An arginine sat near the middle of the site, on a helical face lined with more arginines and a lysine, with a small leucine and isoleucine patch at one end. This surface belonged to the target, a Halobacterial output domain-containing protein from Halobacteriales.

Target sequence: MGGETLRRAGIRLEEASETVENGLISKRLARLADQCRSLADRDPDADQLARLETTIRSASRRLDGDVAVTVRRAGQDVVVYRDQRE

Starting minibinder, 91 residues: SNEEKLEKLREAVAELVKKYPGKKELISILKRAVGKIDDLLTKGKATPSEVFTILDDAEEAVIEQNSKDAAANAVMDLLIAFAPFFLNYFN

The two are predicted to dock like this:
């Protein structure tokens, strides 16, 4: 029931994947979006969430402008979700 | 079985080696990822988090090659397909 924050992160990552011009980065963002949505239904552990956040943050460093902001917000959603679970 | 999935993965890598013989660095990324997953499965230590980490690191390495050709796309596509293939990592 508490997975809506992760689903929101997934939506943001999917939007970013549709916006970026670099096809490899787009594919990675889409995979991360799928991961967020899948984990939202499965009560992920702290290691999975920490790893997901790290990967999203790393992906954002390769971006700029509005799309980078969008990806960083998705990372913040993961942090919020993890904090809510603690 | 995870052994059957790993064998399918090895077959996919072999096909990419045939298709892109001159793309040594990209193929090396794939082979290294396969080797790490094989190691974890052989030792009985494969967890979803560890498989995710291996695949994510490989994806980052492909992007770092700064190659946008067909080979880089094929390698990325294969890496992305791996996660749901093992241990029902996402379902």
């Amino acid at each position: 029931m508490g997975g809506e924050t992760l689903r929101r992160a997934g939506i943001r990552l999917e939007e970013a994947s549709e916006t970026v011009e670099n096809g490899l980065i787009s594919k990675r963002l889409a995979r991360l979006a799928d991961q967020c949505r899948s984990l939202a239904d499965r009560d992920p552990d702290a290691d999975q969430l920490a790893r997901l956040e790290t990967t999203i943050r790393s992906a954002s460093r390769r971006l700029d402008g509005d799309v980078a902001v969008t990806v960083r917000r998705a990372g913040q959603d993961v942090v919020v979700y993890r904090d809510q679970r603690e | 079985s995870n052994e059957e999935k790993l064998e399918k993965l090895r077959e996919a890598v072999a096909e990419l080696v045939k298709k892109y013989p001159g793309k040594k660095e990209l193929i090396s990324i794939l082979k290294r990822a396969v080797g790490k997953i094989d190691d974890l499965l052989t030792k009985g230590k494969a967890t979803p988090s560890e498989v995710f980490t291996i695949l994510d690191d490989a994806e980052e390495a492909v992007i770092e090659q700064n190659s946008k050709d067909a080979a880089a796309n094929a390698v990325m596509d294969l890496l992305i397909a791996f996660a749901p293939f093992f241990l029902n990592y996402f379902n």

The binder met the site with its third and fourth helices. On helix 3, D56, E59 and E60 faced the cluster of target R28, R31 and R62, while I63 lay against target L24 and I25. On helix 4, M76, D77 and I80 gathered around target K27. All structures and binding outcomes here were computational estimates, and none was measured. Each mutant was built on the best design so far, called the template.

## Mutant 1

Predicted binding with D57N/D77E/I80L/F90W worsened sharply. On helix 4, E77 kept the salt bridge to target K27, and L80 added target R28 to its packing against K27 and R31. Binder positions 57 and 90 made no lasting contact before or after. Elsewhere, binder E59, I63 and M76 lost packing against target R31, L24 and K27, respectively. Those losses may have mattered, but no single mutation could be blamed.

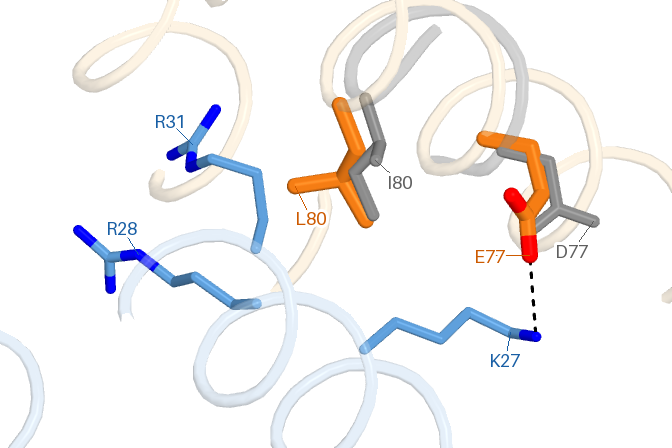
I80L and D77E beside target K27, R28 and R31, with old side chains gray, new ones orange and target residues blue. In every panel, a dashed line is a polar contact in that particular model; the description keeps to bonds found in a majority of the models.

## Mutant 2

The sequence containing D56E was predicted to bind far more loosely. On helix 3, aspartate had formed salt bridges with target R28 and R31, and had packed against and hydrogen-bonded to target T55. Glutamate kept only the R31 bridge. With the charge unchanged, the extra methylene probably put the carboxylate out of register with its partners.

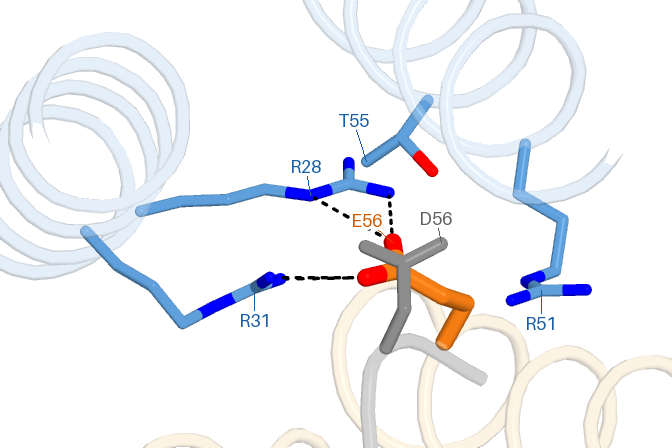
D56E among target R28, R31, R51 and T55.

## Mutant 3

Relative to the template, V13A/E25K/N66E/D77S weakened the modelled association. Of these binder positions, only 77 had steadily engaged the target. Its aspartate had packed and paired with target K27, which the neutral serine merely grazed. The missing salt bridge was a plausible cause, though not an isolated one.

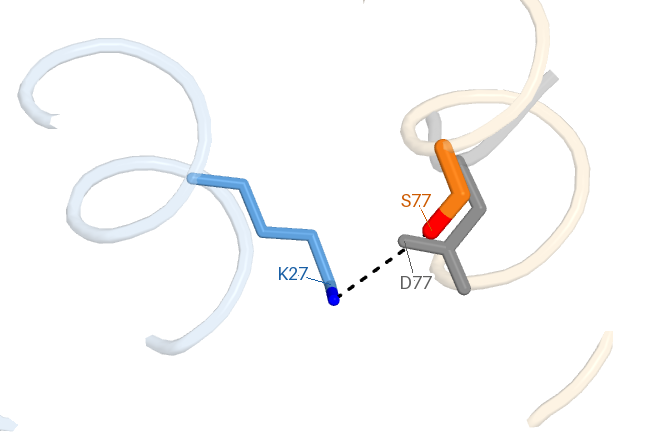
D77S next to target K27.

## Mutant 4

K68R versus the template gave the template a large predicted advantage. The binder's loop lysine had only brushed target N22, and the arginine mutant could not be placed reliably on the target. The contacts did not explain so large an effect.

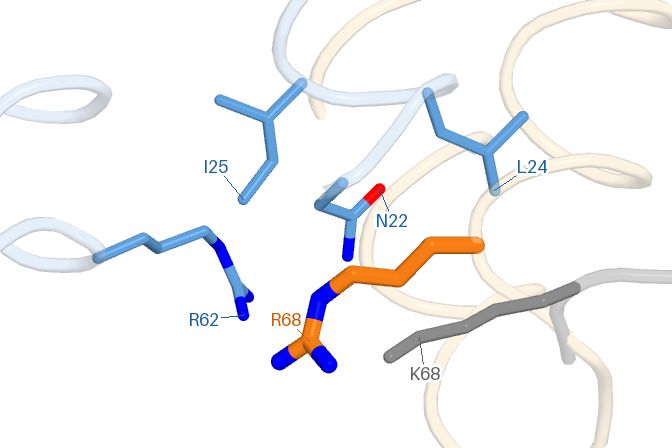
K68R laid onto the template's pose, near target N22, L24, I25 and R62.

## Mutant 5

I63V was classed as affinity-enhancing in the prediction and became the template. Valine, one carbon smaller, kept this helix 3 position's packing against target L24, I25 and R62. Binder V62 and S67 now also reached target L24, and S67 met target N22. The smaller side chain may have let its neighbours settle around the hydrophobic patch.

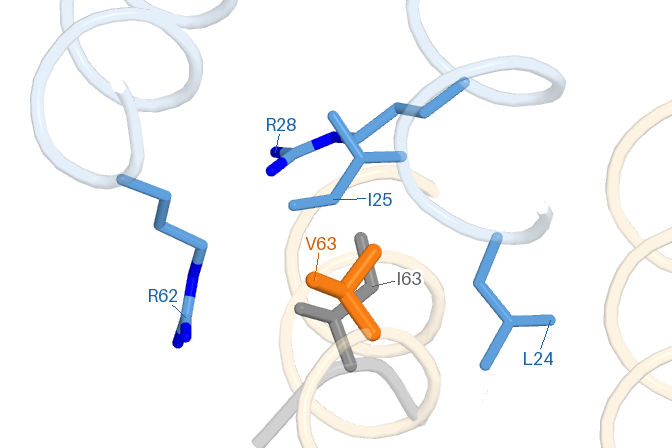
I63V against target L24, I25, R28 and R62.

## Mutant 6

Computed binding with D56S/E60Q/E64H/N88D fell steeply. In the template, D56 had paired with target R31 and R51, E60 and E64 had paired with target R62, and N88 had hydrogen-bonded to target R42. The mutant gave no trustworthy bound arrangement. Stripping acids from a surface facing so many arginines was the likely problem.

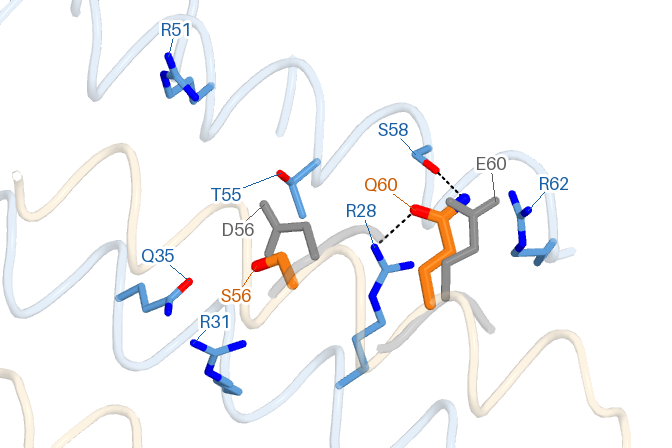
E60Q and D56S with target R28, R31, R51, T55, S58 and R62.

## Mutant 7

The sequence containing P84S was expected to bind more tightly and was carried forward. Proline in helix 4 had made no stable contact, and serine only skimmed target D34. Binder P48, N73 and L87 gained packing against target Q48, K27 and Q35, respectively, while binder S67 lost its packing and E60 its hydrogen bond to target S58. Proline cannot donate a backbone hydrogen bond, so replacing it may have let the helix sit better.

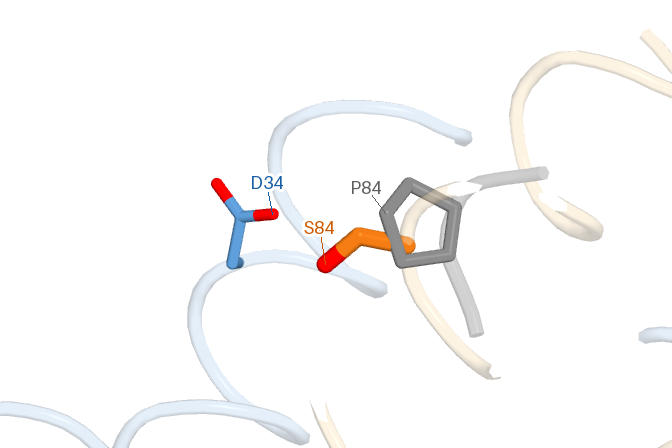
P84S near target D34.

## Mutant 8

Relative to the template, D56E/E59D/S67M/N91V greatly weakened the predicted association, leaving no dependable model of the complex. Binder D56 had bridged to target R31 and R51, and E59 to target R28 and R31. Binder S67 had hardly met target L24, while N91 had hydrogen-bonded to target Q48. Both acid swaps preserved charge but changed reach, and D56E was a suspect given its earlier result alone.

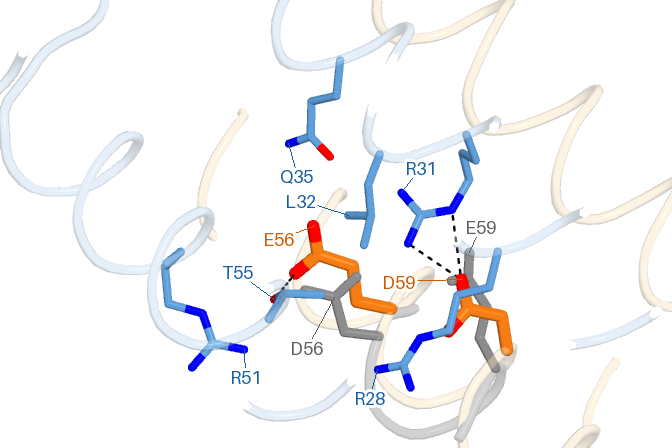
D56E and E59D with target R28, R31, R51 and T55.

## Mutant 9

D56W versus the template came out in the template's favor for computed binding. Tryptophan kept the backbone hydrogen bond to target R28, spread across target R28, L32, T55, S58 and A59, and hydrogen-bonded to S58. It gave up the salt bridges to target R31 and R51, and binder V62 and V63 left target L24. The broader packing seemed to repay only part of the loss.

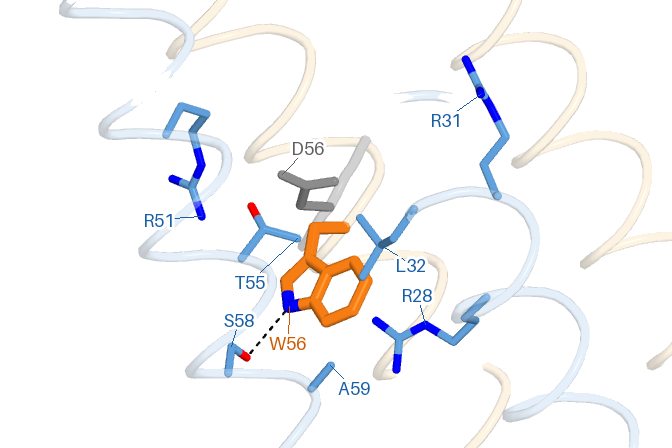
D56W amid target R28, R31, L32, R51, T55, S58 and A59.

## Mutant 10

G22D/F52L/E60D/V63L was predicted to be affinity-lowering. On helix 3, D60 still paired with target R28 and R62, and L63 kept valine's partners. Binder F52 had rested against target R51, whereas L52 scarcely reached target Q35. Binder position 22 stayed out of contact. Packing also disappeared between binder P48 and target Q48, and between binder V62 and A72 and target L24, so the cost may have been shared.

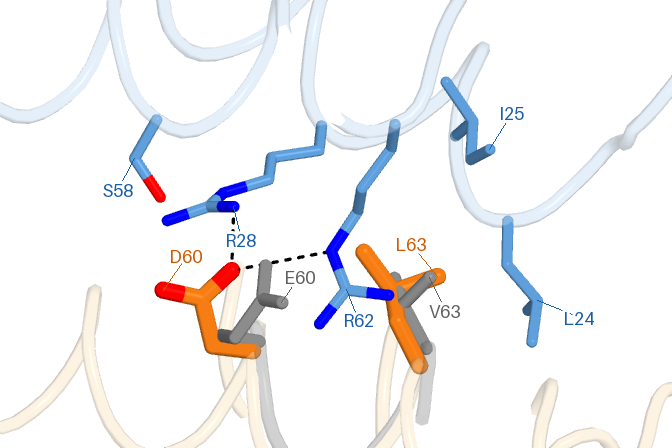
V63L and E60D beside target L24, I25, R28, S58 and R62.

## Mutant 11

Modelled binding with E11K/I37V/V63I/E64P improved, and all four mutations entered the template. Binder positions 11 and 37 had no steady target partner, and the restored I63 touched the same residues as valine. In the following loop, P64 gave up the salt bridge to target R62, but S67 regained target N22 and L24. Binder N73 traded packing for a hydrogen bond with target K27. Proline may have shaped the loop helpfully, although its effect was not isolated.

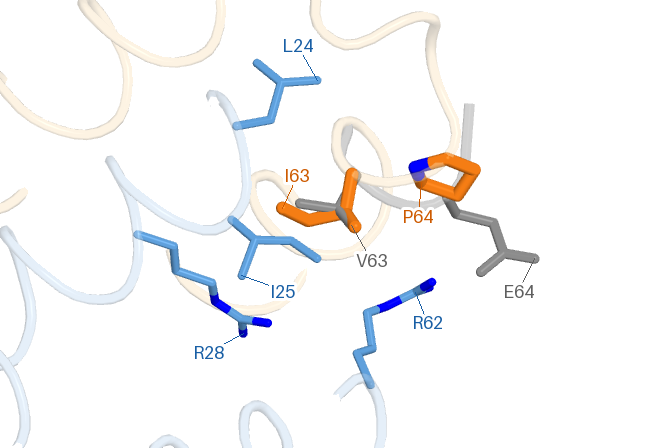
V63I and E64P near target L24, I25, R28 and R62.

## Mutant 12

The sequence containing D56E/I63L/A72V/N91D bound far more loosely in the prediction. Binder E56 held target T55 and paired with target R28, but lost the bridges to R31 and R51. Binder L63 and V72 stayed on target L24, and D91 exchanged its earlier contacts for a salt bridge to target R42. Once more, suspicion fell on the longer acid at position 56.

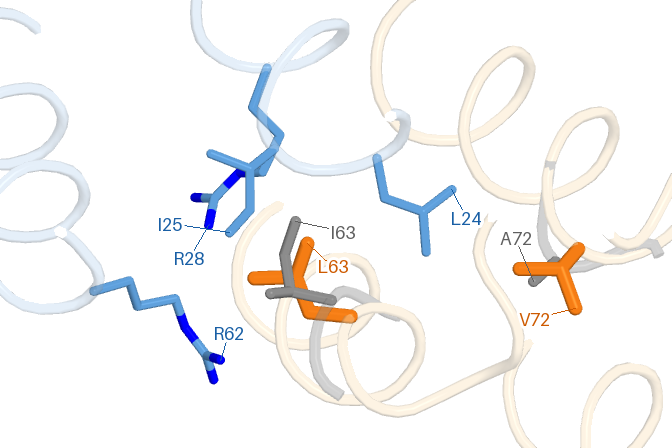
I63L and A72V against target L24, I25, R28 and R62.

## Mutant 13

Relative to the template, E59R/I63F/N66I/N91Y severely weakened the computed association, and no reliable placement emerged. Binder E59 had paired with target R28 and R31, which would probably repel an arginine. Aromatic rings might also have crowded target L24 and I25, where binder I63 had packed, or target R42, beside binder N91. Binder N66 had only grazed target L24. These effects could not be separated.

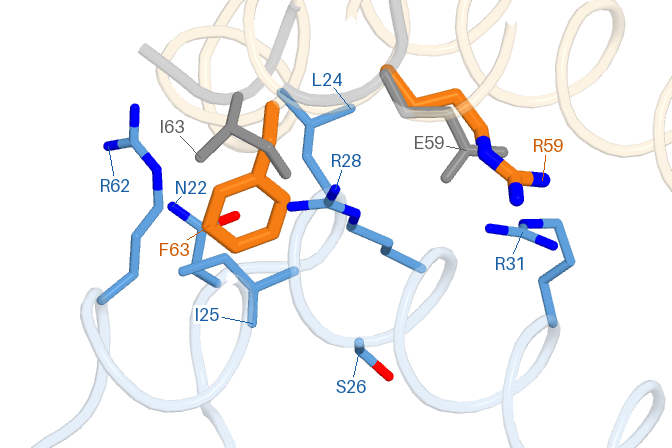
I63F and E59R laid onto the template's pose, with target L24, I25, R28, R31 and R62.

## Mutant 14

F52L versus the template left the predicted advantage with the template. The phenyl ring on helix 3 had lain against target R51, while leucine made only glancing contact with target Q35. Binder D56 also lost its salt bridge to R51. Aromatic faces suit arginine, and this one may have held it within reach of the aspartate.

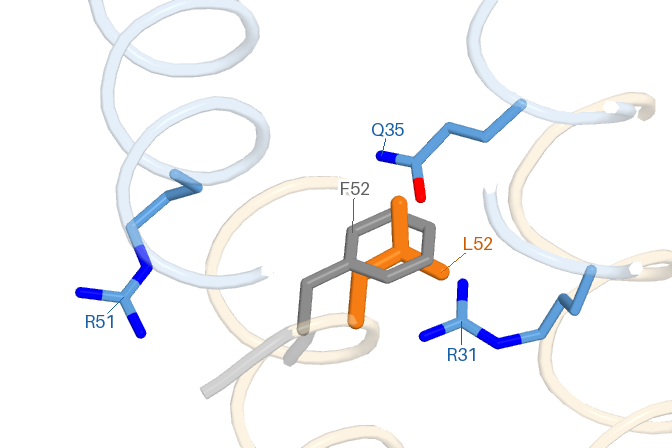
F52L beside target R31, Q35 and R51.

## Mutant 15

N91D was computed to be affinity-preserving, and the template stayed. The binder's terminal asparagine had contacted target R42 and Q48, whereas aspartate found no steady partner. Binder N88 picked up a hydrogen bond to R42, and binder F52 and I63 gained packing as E60 and L87 lost some. These shifts apparently balanced out.

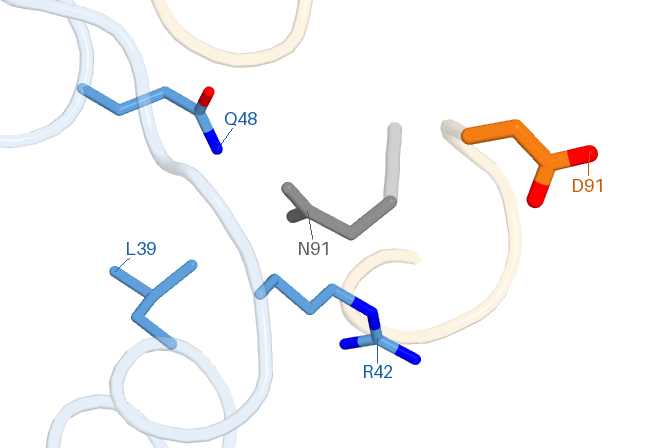
N91D near target L39, R42 and Q48.

## Mutant 16

Predicted binding with M76Y held level, and the mutation was not kept. On helix 4, tyrosine retained methionine's packing against target L24 and K27 and added target R28. Binder D56 and E59 lost their contacts with R28, suggesting that the arginine changed partners for no net gain.

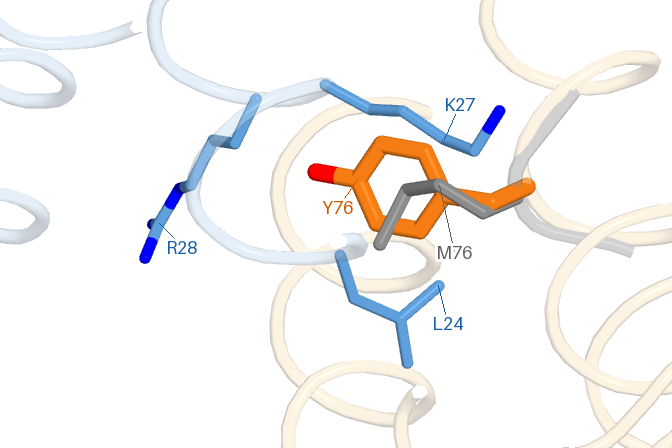
M76Y against target L24, K27 and R28.

## The resulting design

The best design overall was mutant 11: SNEEKLEKLRKAVAELVKKYPGKKELISILKRAVGKVDDLLTKGKATPSEVFTILDDAEEAVIPQNSKDAAANAVMDLLIAFASFFLNYFN

It differed from the start by E11K/I37V/E64P/P84S, position 63 having returned to isoleucine. It was predicted to bind far better than the start, with a confidently modelled interface. None of the changed side chains made a substantial target contact, so their benefit was probably indirect.

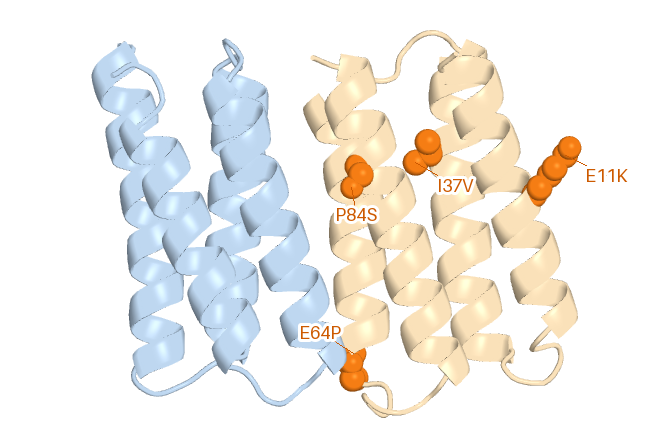
The final complex, with the target pale blue, the binder pale orange and side chains that differ from the start as orange spheres.

## What this target wants

The predictions favored acids along binder helix 3, placed to meet the target's arginines. The clearest preference was for a short aspartate at 56, reaching target R31, R51 and T55, with phenylalanine at 52 against R51. Binder E59 and E60 covered target R28, R31 and R62, and D77 on helix 4 paired with target K27, although these acids were only mutated in combinations.

Around target L24 and I25, the models favored a β-branched valine or isoleucine at binder position 63 and accepted methionine or tyrosine at 76. They preferred serine to proline at 84 and tolerated asparagine or aspartate at 91. They disfavored lengthening D56, replacing F52 with leucine and, for unclear reasons, K68R. Combinations that neutralized or reversed the central acids also fared poorly, whereas the salt bridge from binder position 64 appeared dispensable.